# A minibinder against an XRE family transcriptional regulator

The surface our binder covers belongs to a bacterial transcriptional regulator of the XRE family. Part of it is helical, with lysines, an arginine and a glutamate set among leucine and phenylalanine side chains. The rest is largely loop, running into a stretch where hydrophobic and acidic residues are interspersed.

Here is the target: MNNRVKELRKKLKLSGDKFGSKLGVKRSTISNLENQTRNLTEQMIKSICREFNVNEEWLRYGNGPMFNSLKEISLDELALDLTPLELNIIKAYFSLDKEIRQKAIAHFLDCLNKS

And here is the starting binder, 94 residues long: SESMAEKLERLIERVEKVVEEVERESPKLKKKARIMSRILTQLRGAVVEAGDDEEKLREIKKRLKQRLRVFIRILKEANFDPEIIEELEKLAAE

In silico complex, binder last:
Amino acid sequence: MNNRVKELRKKLKLSGDKFGSKLGVKRSTISNLENQTRNLTEQMIKSICREFNVNEEWLRYGNGPMFNSLKEISLDELALDLTPLELNIIKAYFSLDKEIRQKAIAHFLDCLNKS
Amino acid sequence: SESMAEKLERLIERVEKVVEEVERESPKLKKKARIMSRILTQLRGAVVEAGDDEEKLREIKKRLKQRLRVFIRILKEANFDPEIIEELEKLAAE
């Protein structure tokens, strides 16, 4: 697993400093992971996969491609287009319990069908 | 000579450097710049995965340009540094 972190970083042509910066950690943390003096935590694995769109099965076990396929519209791309108000509305919506969200959606769809 | 993949990687890298400058210089735009930077890093990974598949590389380049034009619009609406906006517009035209 740790040797694939180094493989990933080199494939992306990122220095240890830049790679660490994107993950919110110091260059020394990356060096220690690559030299196997520090273990990958579950939090770090998920951060790598999210930040670089890495296939988790590849990172953990070497299975499949290094990167996942790009979606037609990613959540990051959608968030880029949104105003701060729209982002706050979306955050408020997802802070609701699932049952409340389902009721809100059902009501919204009912209103659209009347138009 | 340089392959389509190598040219696209360099273009992404140049855009990344400018976006990182925006992140450092603007507390107001920091979140948007970080989102854009993540998009760019993931596009670099997509270029690596595409290899020499020119159709996929063209799709990645189109997607890069689309996202870059959105980011430029965000900078213009925020009245950000016109020299940085001009640099990004030149990159979007490549």

Every structure and binding outcome we discuss is a computational prediction, and none comes from an assay.

At the start, the binder's second helix makes most of the contacts. Its third helix meets the target between L70 and D81, and its first offers salt bridges to target K13 and K22. Each round makes substitutions in the running best, and they carry forward only if predicted binding improves.

## The second helix and its neighbours

Round 1 makes V48I and R63H, and predicted binding improves. Binder position 48, on the second helix, rests against target K11 and F67 as either valine or the larger isoleucine. On the third helix, R63 lies against target L70 and pairs with E77, whereas histidine finds no lasting partner in this model.

Isoleucine may fill its site better, but the substitutions arrive together, so we cannot credit either one. Both carry forward.

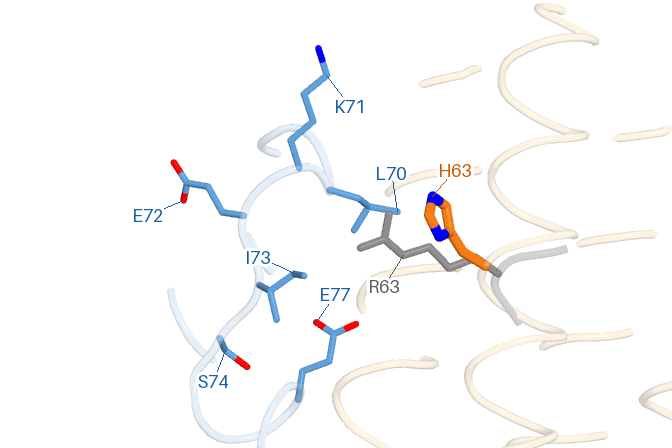
R63H near target L70, I73 and E77, with the old side chain in gray, the new one in orange and target residues in blue. Throughout, dashed lines are the polar contacts of just the one model drawn; the discussion ignores those that don't recur across predictions.

In round 2, R44D with E49M yields a binder predicted to grip the target less firmly than the running best. Binder R44 hydrogen-bonds to the backbone of target L12, which the short aspartate hardly reaches. Binder E49 lies against target P65 and F67, and methionine keeps only F67. The charge reversal or the reduced loop contact could be responsible, and we keep neither substitution.

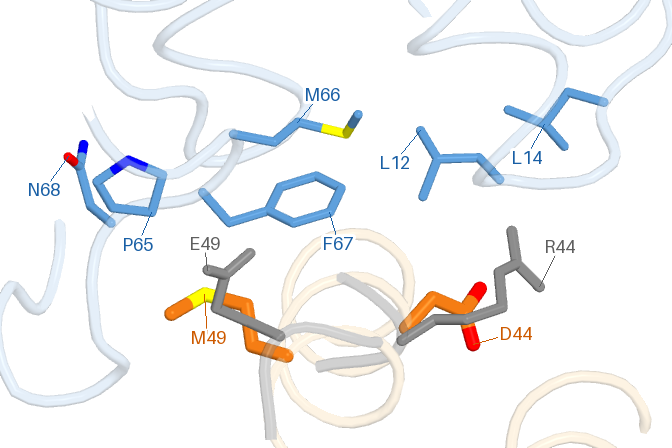
R44D and E49M, with target L12, L14 and P65 through N68.

Round 3 is I35L, and the computed consequence is preserved binding. On the second helix, isoleucine sits against target D76 and L80. Leucine keeps both and adds A79, with no evident gain from the extra touch, so isoleucine stays.

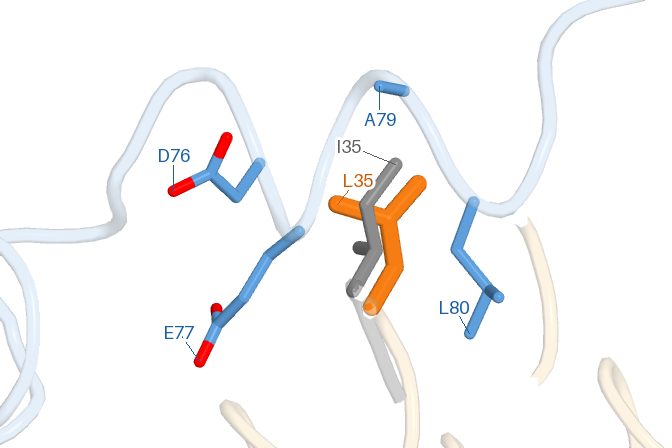
I35L beside target D76, E77, A79 and L80.

In round 4, the sequence containing I48T is predicted to bind far more loosely. Threonine still meets target K11 but loses F67, and neighbouring binder E49 loses target P65.

Threonine is branched like isoleucine and about the size of the original valine, but it carries a hydroxyl. Since both hydrocarbon side chains reach the phenylalanine, a reasonable inference is that this site dislikes polarity. We keep I48.

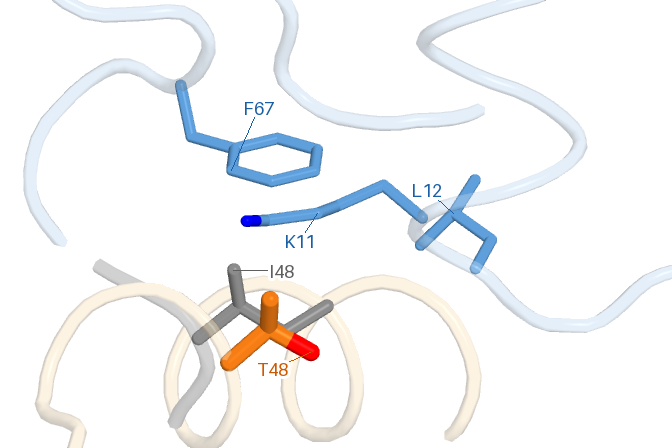
I48T among target K11, L12 and F67.

Round 5 brings A46L and E49Q, and this variant is predicted to bind better. Binder A46 touches only target L70, while leucine extends to S69 as well. Glutamine at 49 gives up target P65, stays against F67, and hydrogen-bonds to the backbone of M66 and F67. Its amide can donate hydrogen bonds, which a charged glutamate cannot.

Either substitution could supply the gain, and both carry forward. Notice that binder I48 loses target F67 here, so that contact alone is unlikely to explain round 4.

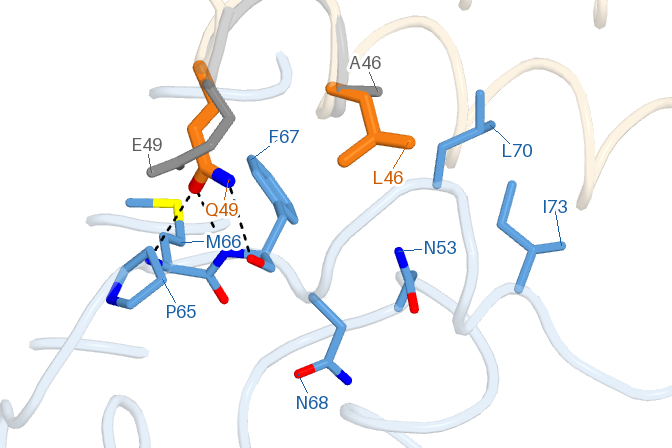
A46L and E49Q along the target loop containing M66, F67 and L70.

## The central contacts and the acidic stretch

In round 6, R67Q is predicted to be neutral for binding. This third-helix position leans on target E77 as either arginine or glutamine, which suggests that its positive charge contributes little here. The running best is unchanged.

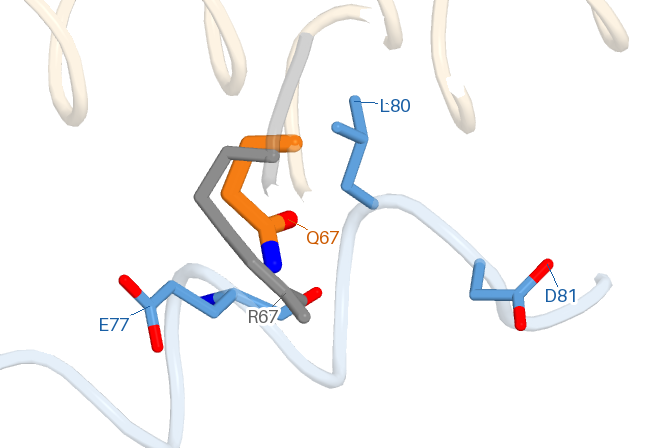
R67Q near target E77, L80 and D81.

Round 7 makes R38L and Q42N, and predicted binding deteriorates sharply. Both sit in the middle of the second helix. Binder R38, although close to the positive target R50, forms salt bridges with E51 and D76. Leucine touches those acids but cannot pair with their charges.

Binder Q42 hydrogen-bonds to the backbone of target R50 and E51 and nestles against E51, F52 and N53. Asparagine, one methylene shorter, retains only the N53 contact. Either loss could be costly, and both substitutions are dropped.

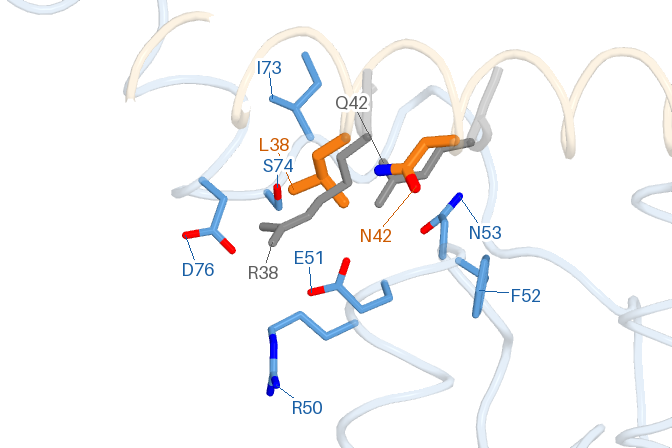
R38L and Q42N facing target R50 through N53 and D76.

In round 8, H63R with R67K yields a binder expected to grip just as firmly as the running best. By now binder H63 contacts target L70 and hydrogen-bonds to E77; arginine keeps L70 and makes a salt bridge to E77. Lysine at 67 keeps target E77, adds L80 and pairs with D81.

Why do new salt bridges bring nothing? Perhaps they only repay the cost of taking charged groups away from water. Neither substitution is kept.

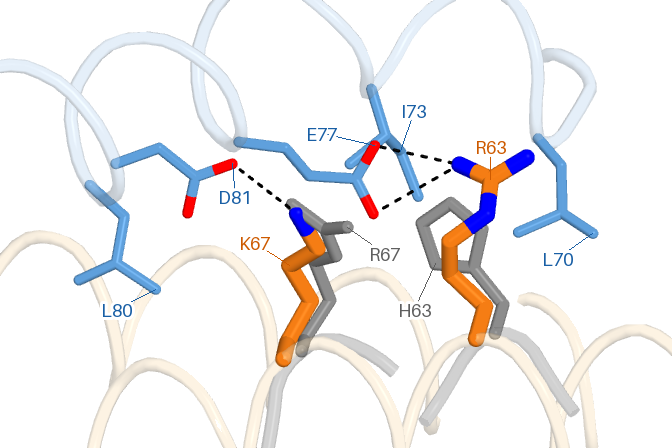
H63R and R67K with target L70, E77, L80 and D81.

Round 9 combines R38Q and L46F, and the computed consequence is greatly weakened binding. Glutamine removes the charge that pairs with target E51 and D76, while phenylalanine puts a bulky ring where leucine meets S69 and L70. This binder cannot be placed reliably on the target, so we have no new contacts to explain the result. We discard the pair.

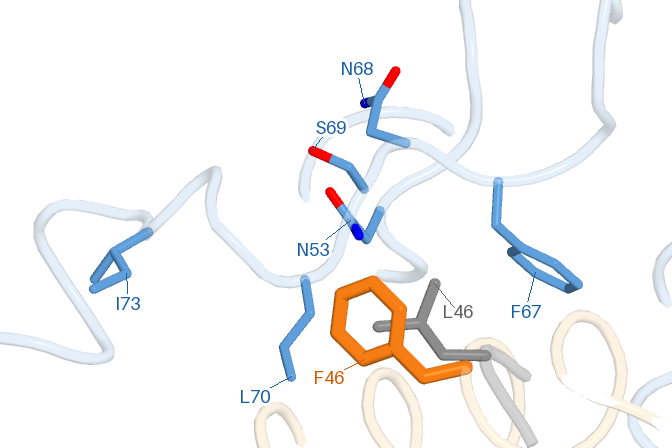
L46F with target F67, S69, L70 and I73.

In round 10, the sequence containing Q42V is predicted to bind much more loosely. Valine touches target N53 and I73, but loses the hydrogen bonds to the R50 and E51 backbone, along with the packing against E51 and F52.

This time position 42 is tested alone. Valine lacks the amide, and the earlier asparagine lacks the length, so the site appears to need both. Glutamine stays.

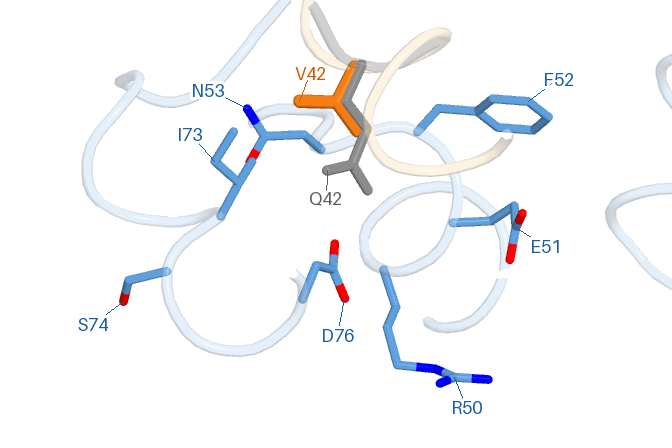
Q42V beside target R50, E51, F52, N53 and I73.

## The face of the third helix

Round 11 gives us the V70N variant, predicted to bind about equally well. Binder V70 rests on target L80 and D81, and asparagine exchanges that packing for a hydrogen bond to D81. The loss and the gain may roughly cancel. We keep valine.

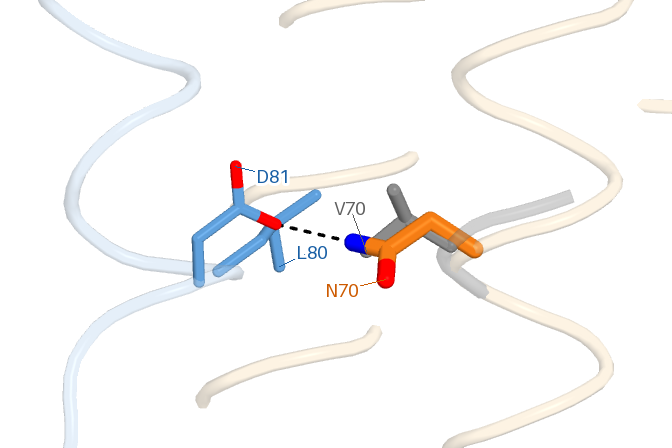
V70N next to target L80 and D81.

In round 12, R67A is predicted to benefit binding. Arginine lies against target E77, whereas alanine meets L75. Contacts shift on the second helix too. Binder K32 gains hydrogen bonds to the backbone of target E77 and L78 while losing that to A79. Binder I35 trades target L80 for E77, and binder R38 loses its salt bridge to target E51.

Arginine, glutamine and lysine, all long and polar, perform alike at 67. A small nonpolar side chain may let this stretch of target settle differently against the binder. R67A carries forward.

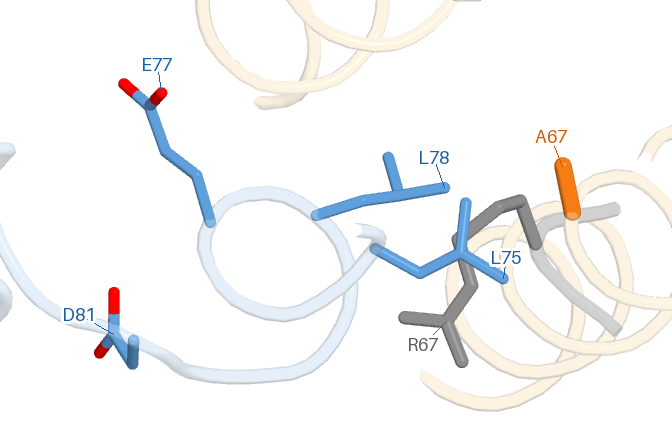
R67A with target L75, E77, L78 and D81.

## The flanks of the interface

Round 13 makes R44K and I74S, and predicted binding remains comparable. Lysine gives up the arginine's hydrogen bond to the target L12 backbone and only grazes that residue. On the third helix, I74 rests on target L78, which serine scarcely reaches. Binder K32 also loses hydrogen bonds to the backbone of target E77 and L80. These contacts seem dispensable here, but without a gain the running best stands.

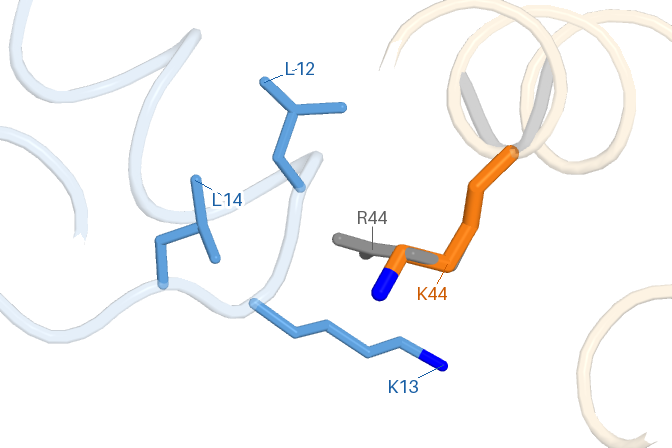
R44K beside target L12, K13 and L14.

In round 14, I35L with Q66K yields a binder modelled to hold the target just as firmly. Leucine keeps the isoleucine's contacts with target E77 and L78, and third-helix position 66 only brushes L75 with either side chain. Binder R38 regains its salt bridge to target E51 without evident benefit. Neither substitution carries forward.

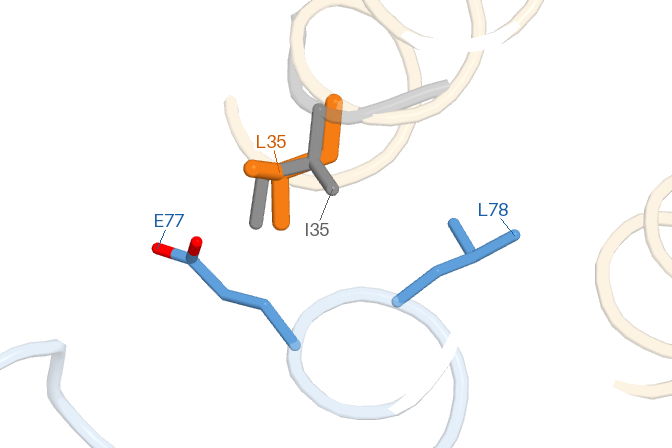
I35L against target E77 and L78.

Round 15 pairs E16I with R44K, and the predicted consequence is much weaker binding. Position 16, on the binder's first helix, has no stable target contact before or after. Yet the pose shifts: binder position 44 leaves target L12 for a salt bridge with E51, and binder E9 switches from target K13 to K22.

Replacing a charge with a hydrophobic group might alter how the binder sits, but the contacts do not tell us why it moves. Both substitutions are dropped.

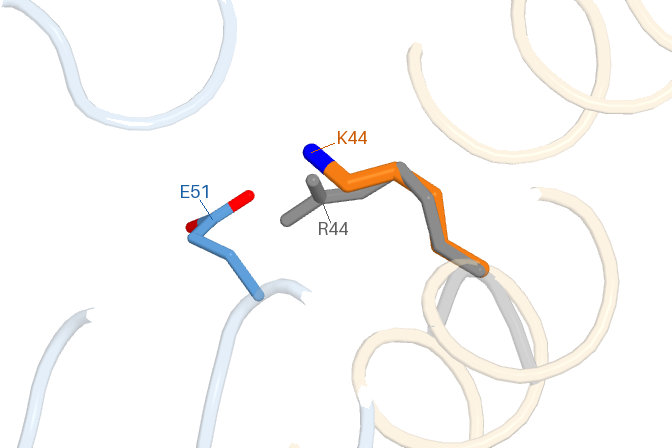
R44K near target E51, with the old binder laid onto the new pose.

In round 16, the sequence containing R44K alone is predicted to bind with unchanged tightness. The hydrogen bond to the target L12 backbone disappears again, leaving only a glancing contact. That points to E16I, alone or in combination, as the trouble in round 15. It also suggests that losing this bond is not enough to explain round 2. Arginine stays.

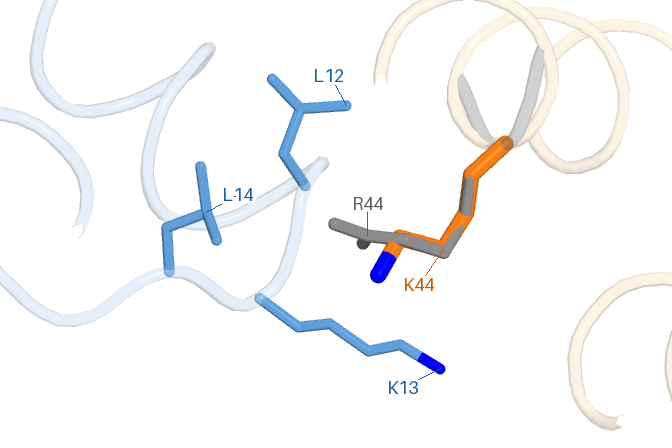
R44K with target L12 through L14.

Round 17 tests I35L alone on the present running best, and the variant is expected to bind about equally well. Both isomers lie against target E77 and L78, and the salt bridge from binder R38 to target E51 returns. As in round 3, either hydrophobic shape seems to serve, and we retain isoleucine.

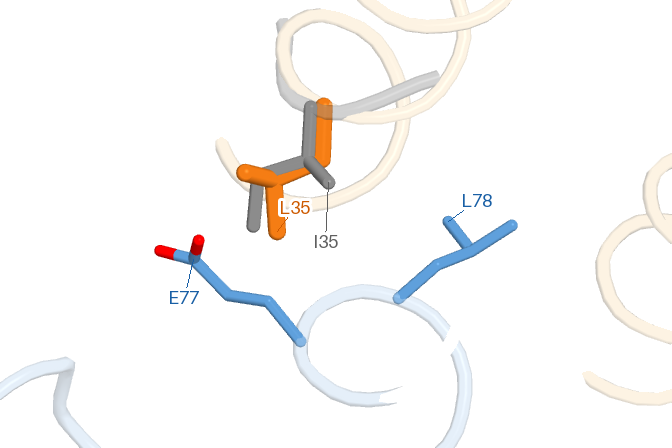
I35L alongside target E77 and L78.

In round 18, Q66K with E87K is predicted to be neutral for binding. Lysine at 66 settles against target L75, which glutamine only skims. Position 87, on the binder's fourth helix, makes no persistent target contact with either charge. Added positive charge at these positions appears to offer little, and neither substitution is kept.

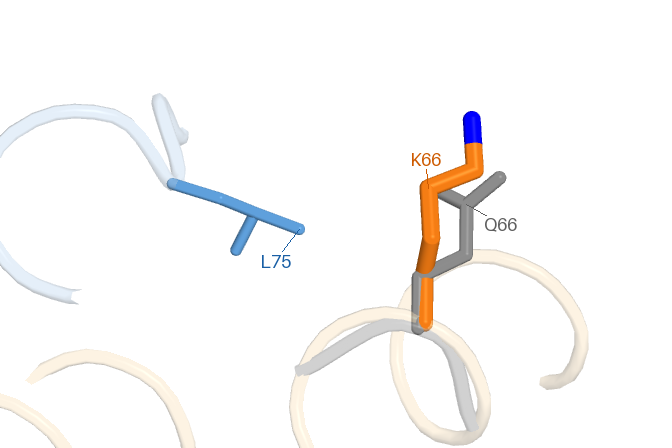
Q66K beside target L75.

## The interface as a whole

The best design overall comes from round 12 and carries A46L, V48I, E49Q, R63H and R67A. It is predicted to bind far better than the starting design, and its interface is modelled with confidence.

Here is its sequence: SESMAEKLERLIERVEKVVEEVERESPKLKKKARIMSRILTQLRGLVIQAGDDEEKLREIKKHLKQALRVFIRILKEANFDPEIIEELEKLAAE

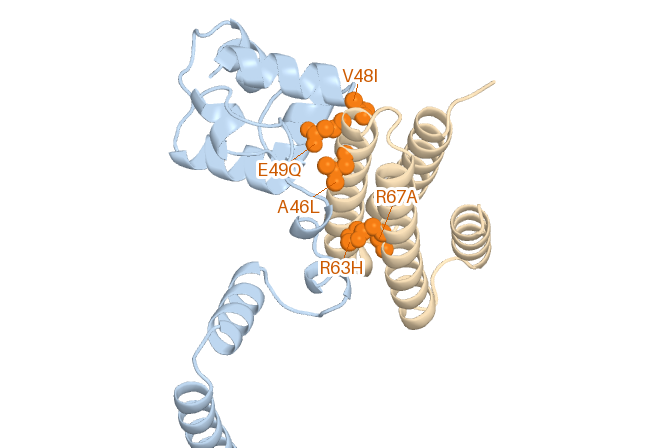
The whole final complex, with the target in pale blue, the binder in pale orange and the side chains that differ from the start as orange spheres.

So what does this target want? At the centre, the predictions favor glutamine at binder position 42, long enough to hydrogen-bond to the backbone of target R50 and E51. They also support keeping binder R38, which ends up paired with target E77, although it is never replaced on its own.

Further along the second helix, they favor a hydrophobic residue at 48 against target K11. They also favor leucine at 46 together with glutamine at 49, the first covering target F67, L70 and I73 and the second bonding to the F67 backbone. On the third helix they favor alanine at 67, against target L75. Around it, binder I35, I39, H63 and V70 line the target stretch from L70 to A79, with leucine serving equally at 35.

The predictions show little return from extra salt bridges or lysines on the third helix. They argue against shortening Q42 or putting a polar threonine at 48, and against the pairs R38L with Q42N, R38Q with L46F, R44D with E49M, and E16I with R44K.